# A helical minibinder against a YmaF family protein

The target is a YmaF family protein from Eubacteriales, or possibly one domain of it.

Target sequence: MYARNKQPDHDQRPHVHEYRNETSVDDRHRHRMEGITGPVVQVGNSHIHYLCGSTSFDDGHRHFYTDYTGPARYSRDDSHFHEYNGYVAHAGDPLHVHKYHDKTGPAIYSHFY

The site lies mostly on β-strands. Target Tyr50, Cys52, Phe64, Thr66 and Tyr68 form a broad face, bordered on one side by target Val41, Gln42 and Val43 and on the other by loops carrying target Arg62, Ala89 and His90. The binder has 70 residues and meets this site mainly through helices 2 and 3.

Starting binder: DEEIERLFEEMKSLAKELKEKMKEGEDNEEVVKKMLKAHKKLKKLLKTEEDQEALIELMKEMQREMAEAA

The predicted pose of the binder on its target:
């Protein structure tokens, strides 16, 4: 596996991704997650992004979340996205969590000029 | 909790090391693996809203620092 992952990362330019998903239904409700990831964090021959925030307010509460994406997944046109999955933090009454699993939108490149 | 405080300090230290490695173009795979491991441990221990908010603030600070290093 290690040897097969020695290909150079296709896109190492500074960028972030938008993400938007709905959590699993737990305790008879669900929440939306949306935001912008953190910047590129290079790892080996790929990169990941951190994400954090809070969910939509549903059923009288919200959940915080912190996570990181998987490595870049490239399409035929050299655009890419990242998969992410995990659990939001405990919240609500009764106390509970929700799962999420989705993929980011395409790269948004930083232009500071 | 002492373990929680240790993990927060470990993440802060590793984030600083990661920033410097990114600026120098050095291999950072081990630093990232340690950060991910510390992050996973911390998430399992944090139960209060106050501790969860502290982790969010740490993550936001780390993202800002990574953007500066890019």
């Amino acid at each position: 596996m290690y040897a097969r992952n020695k290909q150079p990362d296709h896109d190492q330019r500074p960028h972030v991704h938008e993400y938007r998903n709905e959590t699993s239904v737990d305790d008879r409700h669900r929440h939306r997650m949306e935001g912008i990831t953190g910047p590129v964090v290079q790892v080996g021959n790929s990169h990941i992004h951190y994400l954090c925030g809070s969910t939509s307010f549903d059923d009288g509460h919200r959940h915080f979340y912190t996570d990181y994406t998987g490595p870049a997944r490239y399409s035929r046109d050299d655009s890419h996205f990242h998969e992410y999955n995990g659990y939001v933090a405990h919240a609500g009454d009764p106390l509970h969590v929700h799962k999420y699993h989705d993929k980011t939108g395409p790269a948004i490149y930083s232009h500071f000029y | 909790d002492e373990e929680i405080e240790r993990l927060f300090e470990e993440m802060k230290s590793l984030a600083k090391e990661l920033k410097e490695k990114m600026k120098e173009g050095e291999d950072n795979e081990e630093v990232v693996k340690k950060m991910l491991k510390a992050h996973k441990k911390l998430k399992k221990l944090l139960k209060t809203e106050e501790d969860q908010e502290a982790l969010i603030e740490l993550m936001k600070e780390m993202q800002r620092e990574m953007a500066e290093a890019a």

All structures and binding effects described here are predicted by computation, and none has been measured. Each design makes one or two changes to the template, meaning the best binder so far, and those changes carry forward only if the design improves on it.

## Helix 2 and the start of helix 3

The first design changes Leu18 to Ala in helix 1 and His39 to Tyr in helix 2, and the predicted verdict is strongly destabilizing for binding. In the template, binder His39 hydrogen-bonds to target Thr66 and lies against target Thr66, Asp67 and Tyr68, while binder Leu18 only grazes target Val41. The variant cannot be placed reliably on the target. Tyrosine may be too long to keep the hydrogen bond, or alanine may leave helix 1 poorly supported, but the two effects cannot be separated.

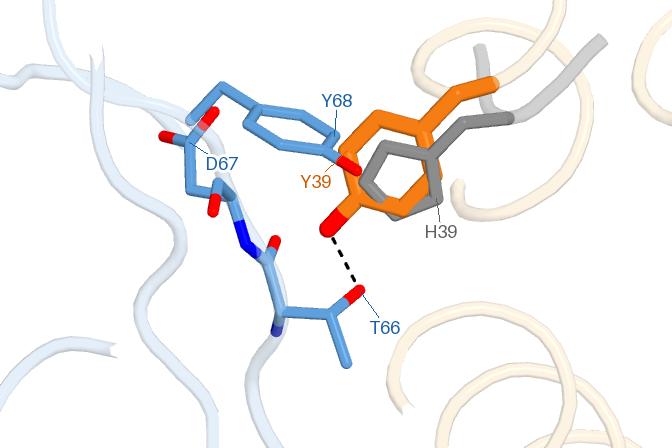
Binder His39 to Tyr beside target Thr66, Asp67 and Tyr68, with the old side chain gray, the new one orange and target residues blue. Only one of the repeated predictions is pictured each time, with dashes for its possible hydrogen bonds; only those that persist from model to model count as bonds in the text.

Given Lys47 to Val, in the loop between helices 2 and 3, binding is expected to be about the same. The lysine brushes target His90, and the valine brushes target Leu95 instead. Neither engages firmly, which may be why the lost charge matters so little.

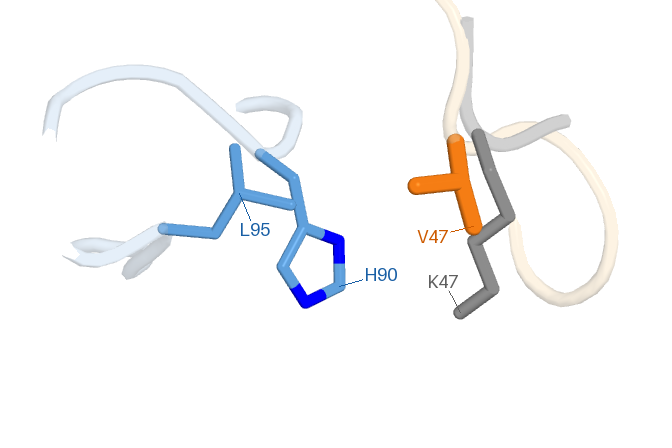
Binder Lys47 to Val, with target His90 and Leu95.

When Glu29 to Ser in helix 2 and Glu53 to Gly in helix 3 are introduced into the template, predicted binding weakens. Binder position 29 stays at the fringe, near target Val43. Binder Glu53 rests on target Phe64, whereas glycine makes no lasting contact. Glycine also tends to destabilize helices, so it is the likelier cause, although neither change is tested alone.

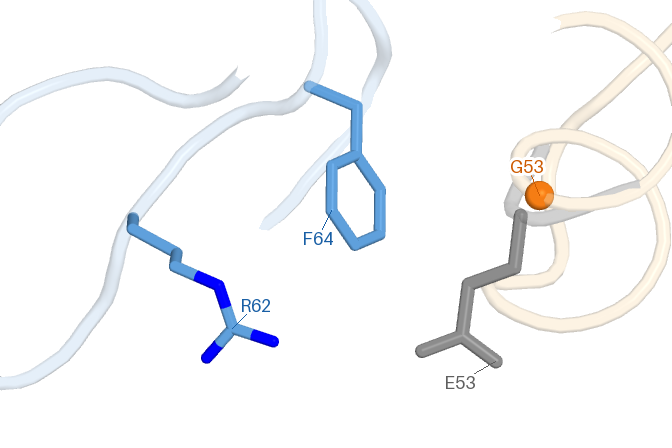
Binder Glu53 to Gly, with target Arg62 and Phe64.

With Glu49 to Asp and Glu53 to Lys, both in helix 3, the binder is predicted to bind much as before. The shorter aspartate keeps the salt bridge to target Arg62 but no longer reaches target Phe64. Binder Lys53 still lies against that ring, and binder Glu29 picks up contact with target Val43. Binder position 53 seems to tolerate either charge, perhaps because both side chains offer the ring a hydrocarbon stem.

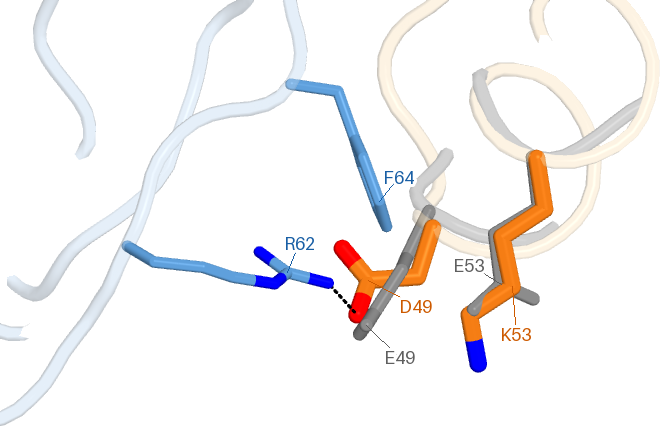
Binder Glu49 to Asp and Glu53 to Lys, with target Arg62 and Phe64.

## The edge around target Gln42 and Val43

The prediction for Val32 to Arg, in helix 2, is essentially unaltered binding. Both side chains sit against target Val43, the arginine presumably using its aliphatic portion and leaving its charge in solvent. Elsewhere, binder Met22 gains contact with target Val41, and binder His39 loses contact with target Asp67.

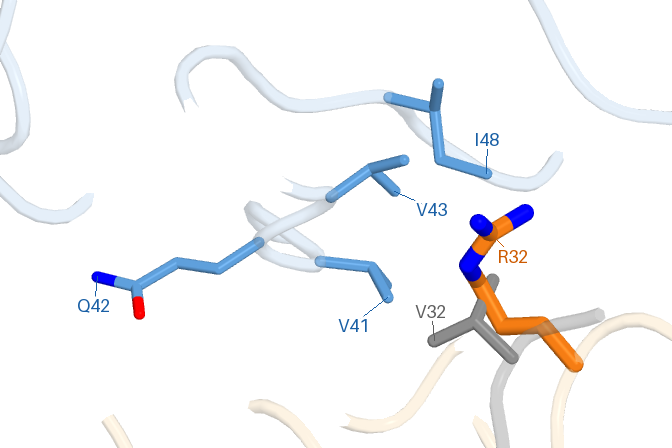
Binder Val32 to Arg, with target Val41, Gln42, Val43 and Ile48.

For Glu29 to Lys, also in helix 2, the computed verdict is neutral for binding. The glutamate skims target Val43 and Gly44, and the lysine skims only Val43. Binder Met22 again meets target Val41. Indifference to a charge reversal suggests that binder position 29 faces mostly solvent.

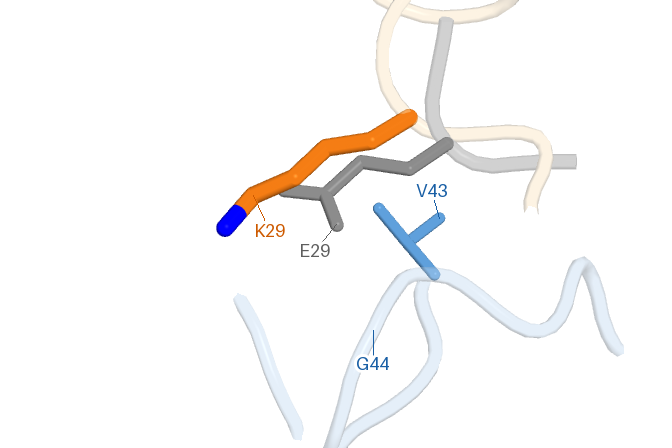
Binder Glu29 to Lys, with target Val43 and Gly44.

Given Asn28 to Thr, early in helix 2, binding is expected to improve. Both residues hydrogen-bond to the backbone of target Gln42, but with threonine, binder Leu18 and Met22 also settle onto target Val41. The shorter, less flexible side chain may hold the bond in a geometry that draws helix 1 closer. The Met22 contact alone is unlikely to explain the gain, since it also appears in neutral designs. This design becomes the template.

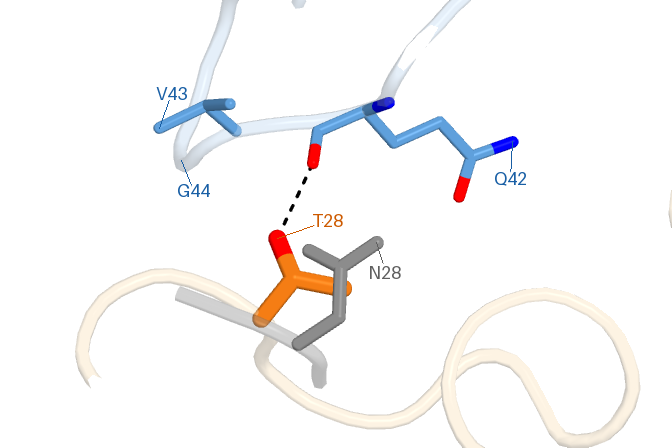
Binder Asn28 to Thr, with target Gln42, Val43 and Gly44.

When Thr28 to Val is introduced into this template, predicted binding is greatly weakened. Valine has nearly the shape of threonine, with a methyl replacing the hydroxyl, and cannot hydrogen-bond to the backbone of target Gln42. Binder Leu18 and Met22 both come away from target Val41, and new packing between binder Lys43 and target Thr66 does not compensate. The hydrogen bond, which both asparagine and threonine supply, appears to anchor this edge. Thr28 stays in the template.

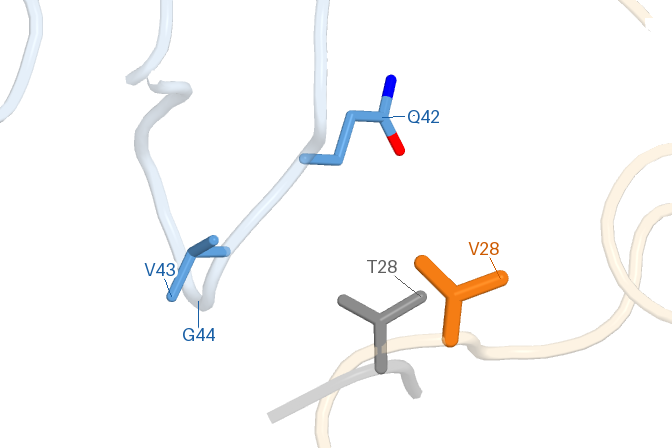
Binder Thr28 to Val, with target Gln42, Val43 and Gly44.

## The strand face and its borders

Once Ile56 in helix 3 is changed to Glu, the binder is predicted to bind far more loosely. The isoleucine covers target Cys52, Gly53, Phe64 and Thr66, a largely nonpolar patch where the glycine leaves room for a side chain. The variant yields no dependable model of the complex. A likely reason is the cost of stripping water from a carboxylate with no positive partner.

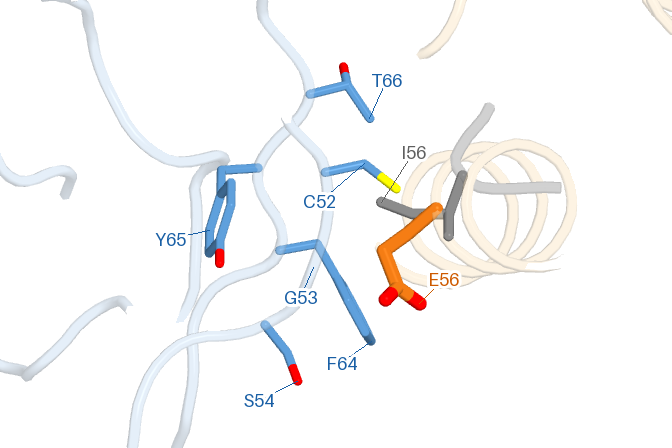
Binder Ile56 to Glu, with target Cys52, Gly53, Phe64 and Thr66 among the residues drawn.

For Glu29 to Phe together with Met35 to Leu, both in helix 2, the model reports little change in binding. Binder Phe29 reaches target Tyr2, while binder Leu35 keeps only a glancing contact with target Tyr50, which the methionine packs against. A gain and a loss may cancel, or both may be minor.

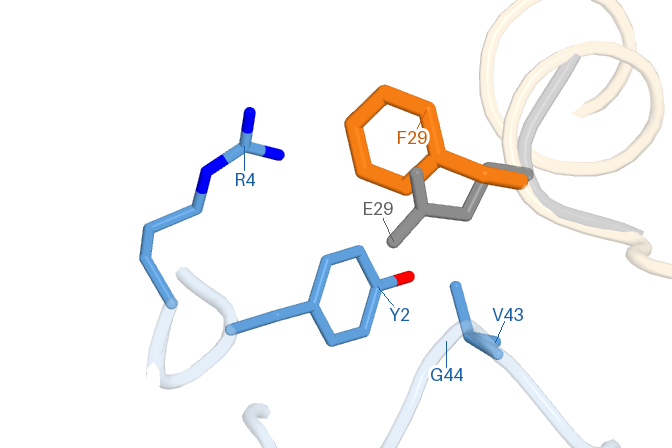
Binder Glu29 to Phe, with target Tyr2, Arg4, Val43 and Gly44.

The next design pairs Ile56 to Phe with Met59 to Phe in helix 3, and is judged neutral for predicted binding. Binder Phe56 keeps target Cys52, Gly53 and Phe64 but loses Thr66. Binder Phe59 keeps target Cys52 and Thr66 and trades Tyr50 for Asp67 and Tyr68. Surrounding contacts shift both ways: binder Met66 replaces binder Gln63 on target Pro39, for example, and binder Glu49 leaves target Phe64. The face seems to accommodate the two rings with no net benefit.

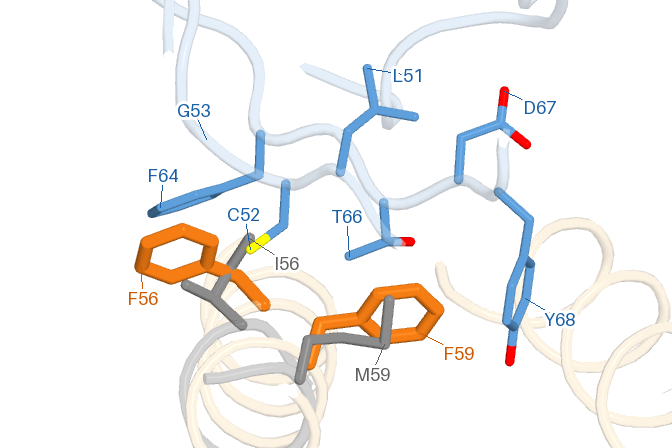
Binder Ile56 to Phe and Met59 to Phe, with target residues including Cys52, Gly53, Phe64, Thr66 and Tyr68.

Given Ile56 to Leu, the model expects much the same binding. Leucine covers target Cys52, Gly53 and Phe64 and gives up Thr66. Taken with the glutamate and phenylalanine designs, this suggests that hydrophobic character matters more than exact shape at binder position 56.

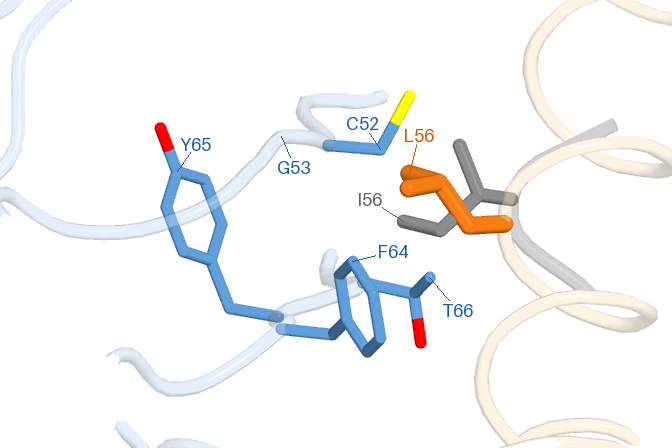
Binder Ile56 to Leu, with target Cys52, Gly53, Phe64, Tyr65 and Thr66.

Introducing Gln52 to Leu into helix 3 of the template sharply weakens predicted binding. Both side chains lie against target Phe64 and Ala89, but only glutamine hydrogen-bonds to the backbone of target His90. Binder Met22 also loses contact with target Val41. Because the local packing survives, the missing hydrogen bond is the most plausible cause.

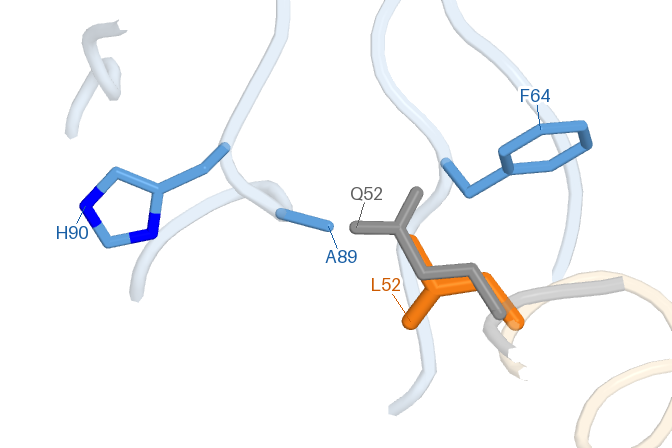
Binder Gln52 to Leu, with target Phe64, Ala89 and His90.

With Met62 to Ile, farther along helix 3, the binder is expected to hold the target as before. Either residue rests on target Tyr50, so the ring appears to accept a flexible or a branched nonpolar partner.

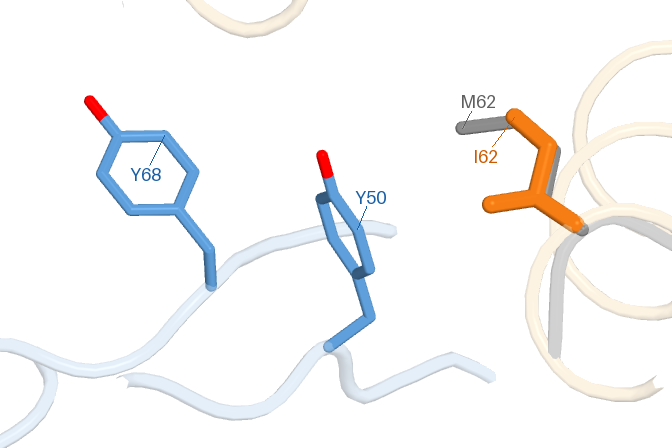
Binder Met62 to Ile, with target Tyr50 and Tyr68.

The computed result for Gln52 to Phe is impaired binding. The ring contacts target Thr66 and Ala89, giving up target Phe64 and the hydrogen bond to target His90. Binder Leu36 and Lys43 gain packing, while binder Leu18, Met22 and Leu55 lose theirs. As with leucine, nonpolar bulk seems unable to replace the bond to the backbone, though the contacts do not make clear why the penalty is smaller here.

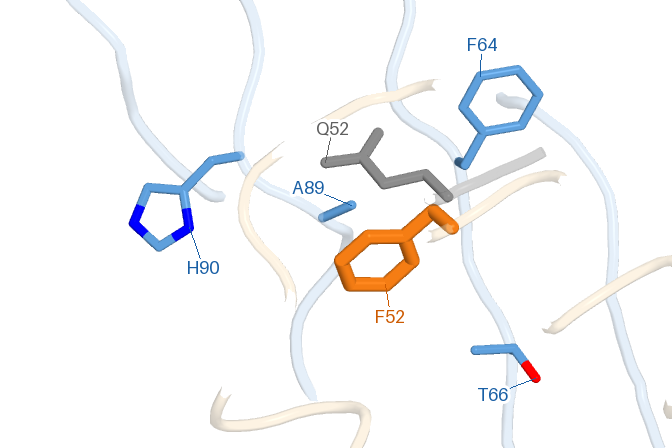
Binder Gln52 to Phe, with target Phe64, Thr66, Ala89 and His90.

## Helix 1 and the binder's C-terminal stretch

Changing Met11 to Phe in helix 1 is predicted to be destabilizing for binding. The methionine just reaches target Tyr68, and the phenylalanine has no persistent target contact. Binder Glu53 gains a salt bridge to target Arg62, and binder Lys60 meets target Cys52, so the contacts do not explain the decline. The ring may disturb packing among the binder's own helices.

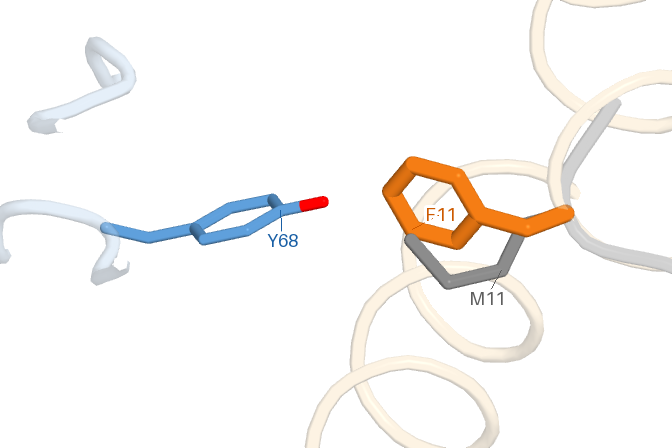
Binder Met11 to Phe, with target Tyr68.

Given Leu18 to Phe, also in helix 1, expected binding is greatly diminished. The ring still sits on target Val41, but binder Met22 leaves that residue. Farther away, binder Gln52 loses its hydrogen bond to target His90, and binder Ile56 loses target Thr66. Binder Val32 and Leu36 gain contact with target Val41 and Ile48, respectively. The pattern suggests that extra bulk at one edge shifts the whole binder on the site.

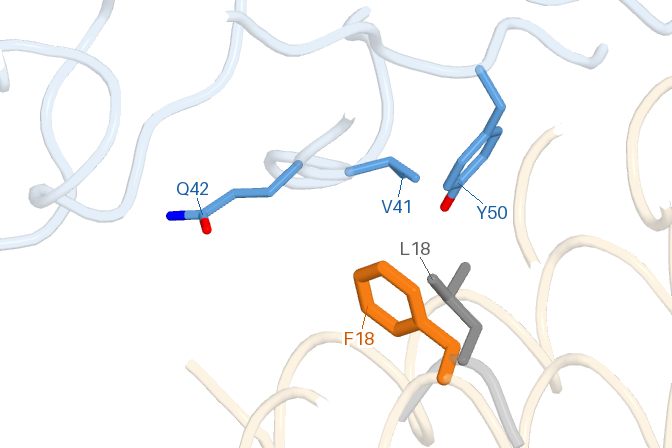
Binder Leu18 to Phe, with target Val41, Gln42 and Tyr50.

When Met59 to Phe in helix 3 and Ala70 to Gln at the C-terminus are introduced into the template, predicted binding improves. Binder Phe59 keeps the methionine's contacts with target Tyr50, Cys52 and Thr66 and extends to Asp67 and Tyr68. Binder Gln70 keeps the alanine's contact with target Pro14, adds target Pro39 and hydrogen-bonds to the backbone of target Val40. Binder Met66 gains target Pro39 and Tyr50, while binder His39 loses target Asp67.

A broad ring plausibly suits this tyrosine-lined face, and here it retains target Tyr50, which it loses when paired with binder Phe56. Neither change is tested alone, however, so the credit belongs to the pair. Both carry forward.

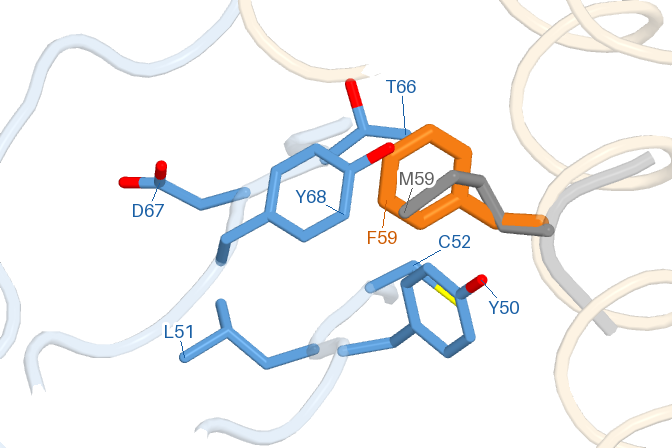
Binder Met59 to Phe, with target Tyr50, Leu51, Cys52, Thr66, Asp67 and Tyr68.

## The whole interface

The best design overall carries Asn28 to Thr, Met59 to Phe and Ala70 to Gln. It is predicted to bind far better than the starting binder, and its interface is modelled with confidence.

Final binder: DEEIERLFEEMKSLAKELKEKMKEGEDTEEVVKKMLKAHKKLKKLLKTEEDQEALIELFKEMQREMAEAQ

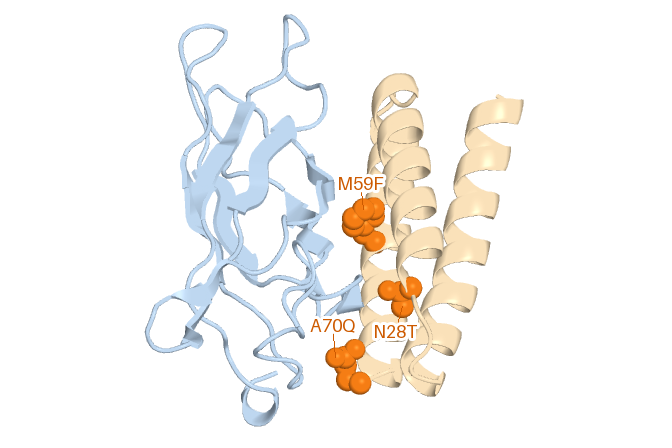
The final complex, with the target pale blue, the binder pale orange and side chains that differ from the start as orange spheres.

The predictions favor a nonpolar center flanked by hydrogen bonds to the target's backbone. At one edge, binder position 28 needs a polar side chain that reaches target Gln42, with threonine preferred over asparagine. At the other, binder position 52 favors glutamine, which bonds to target His90. Between them, binder position 56 suits a hydrophobic residue such as isoleucine or leucine, and position 62 takes methionine or isoleucine against target Tyr50. Binder Phe59 on the strand face and Gln70 at target Val40 are favored together.

The predictions also support keeping binder Met11 and Leu18 and, less certainly because the evidence comes from paired changes, binder His39 and a side chain at position 53 long enough to reach target Phe64. Binder positions 29, 32 and 47 appear more permissive. The changes to avoid in the binder are nonpolar replacements at positions 28 and 52, a negative charge at 56, and bulky rings at 11 and 18.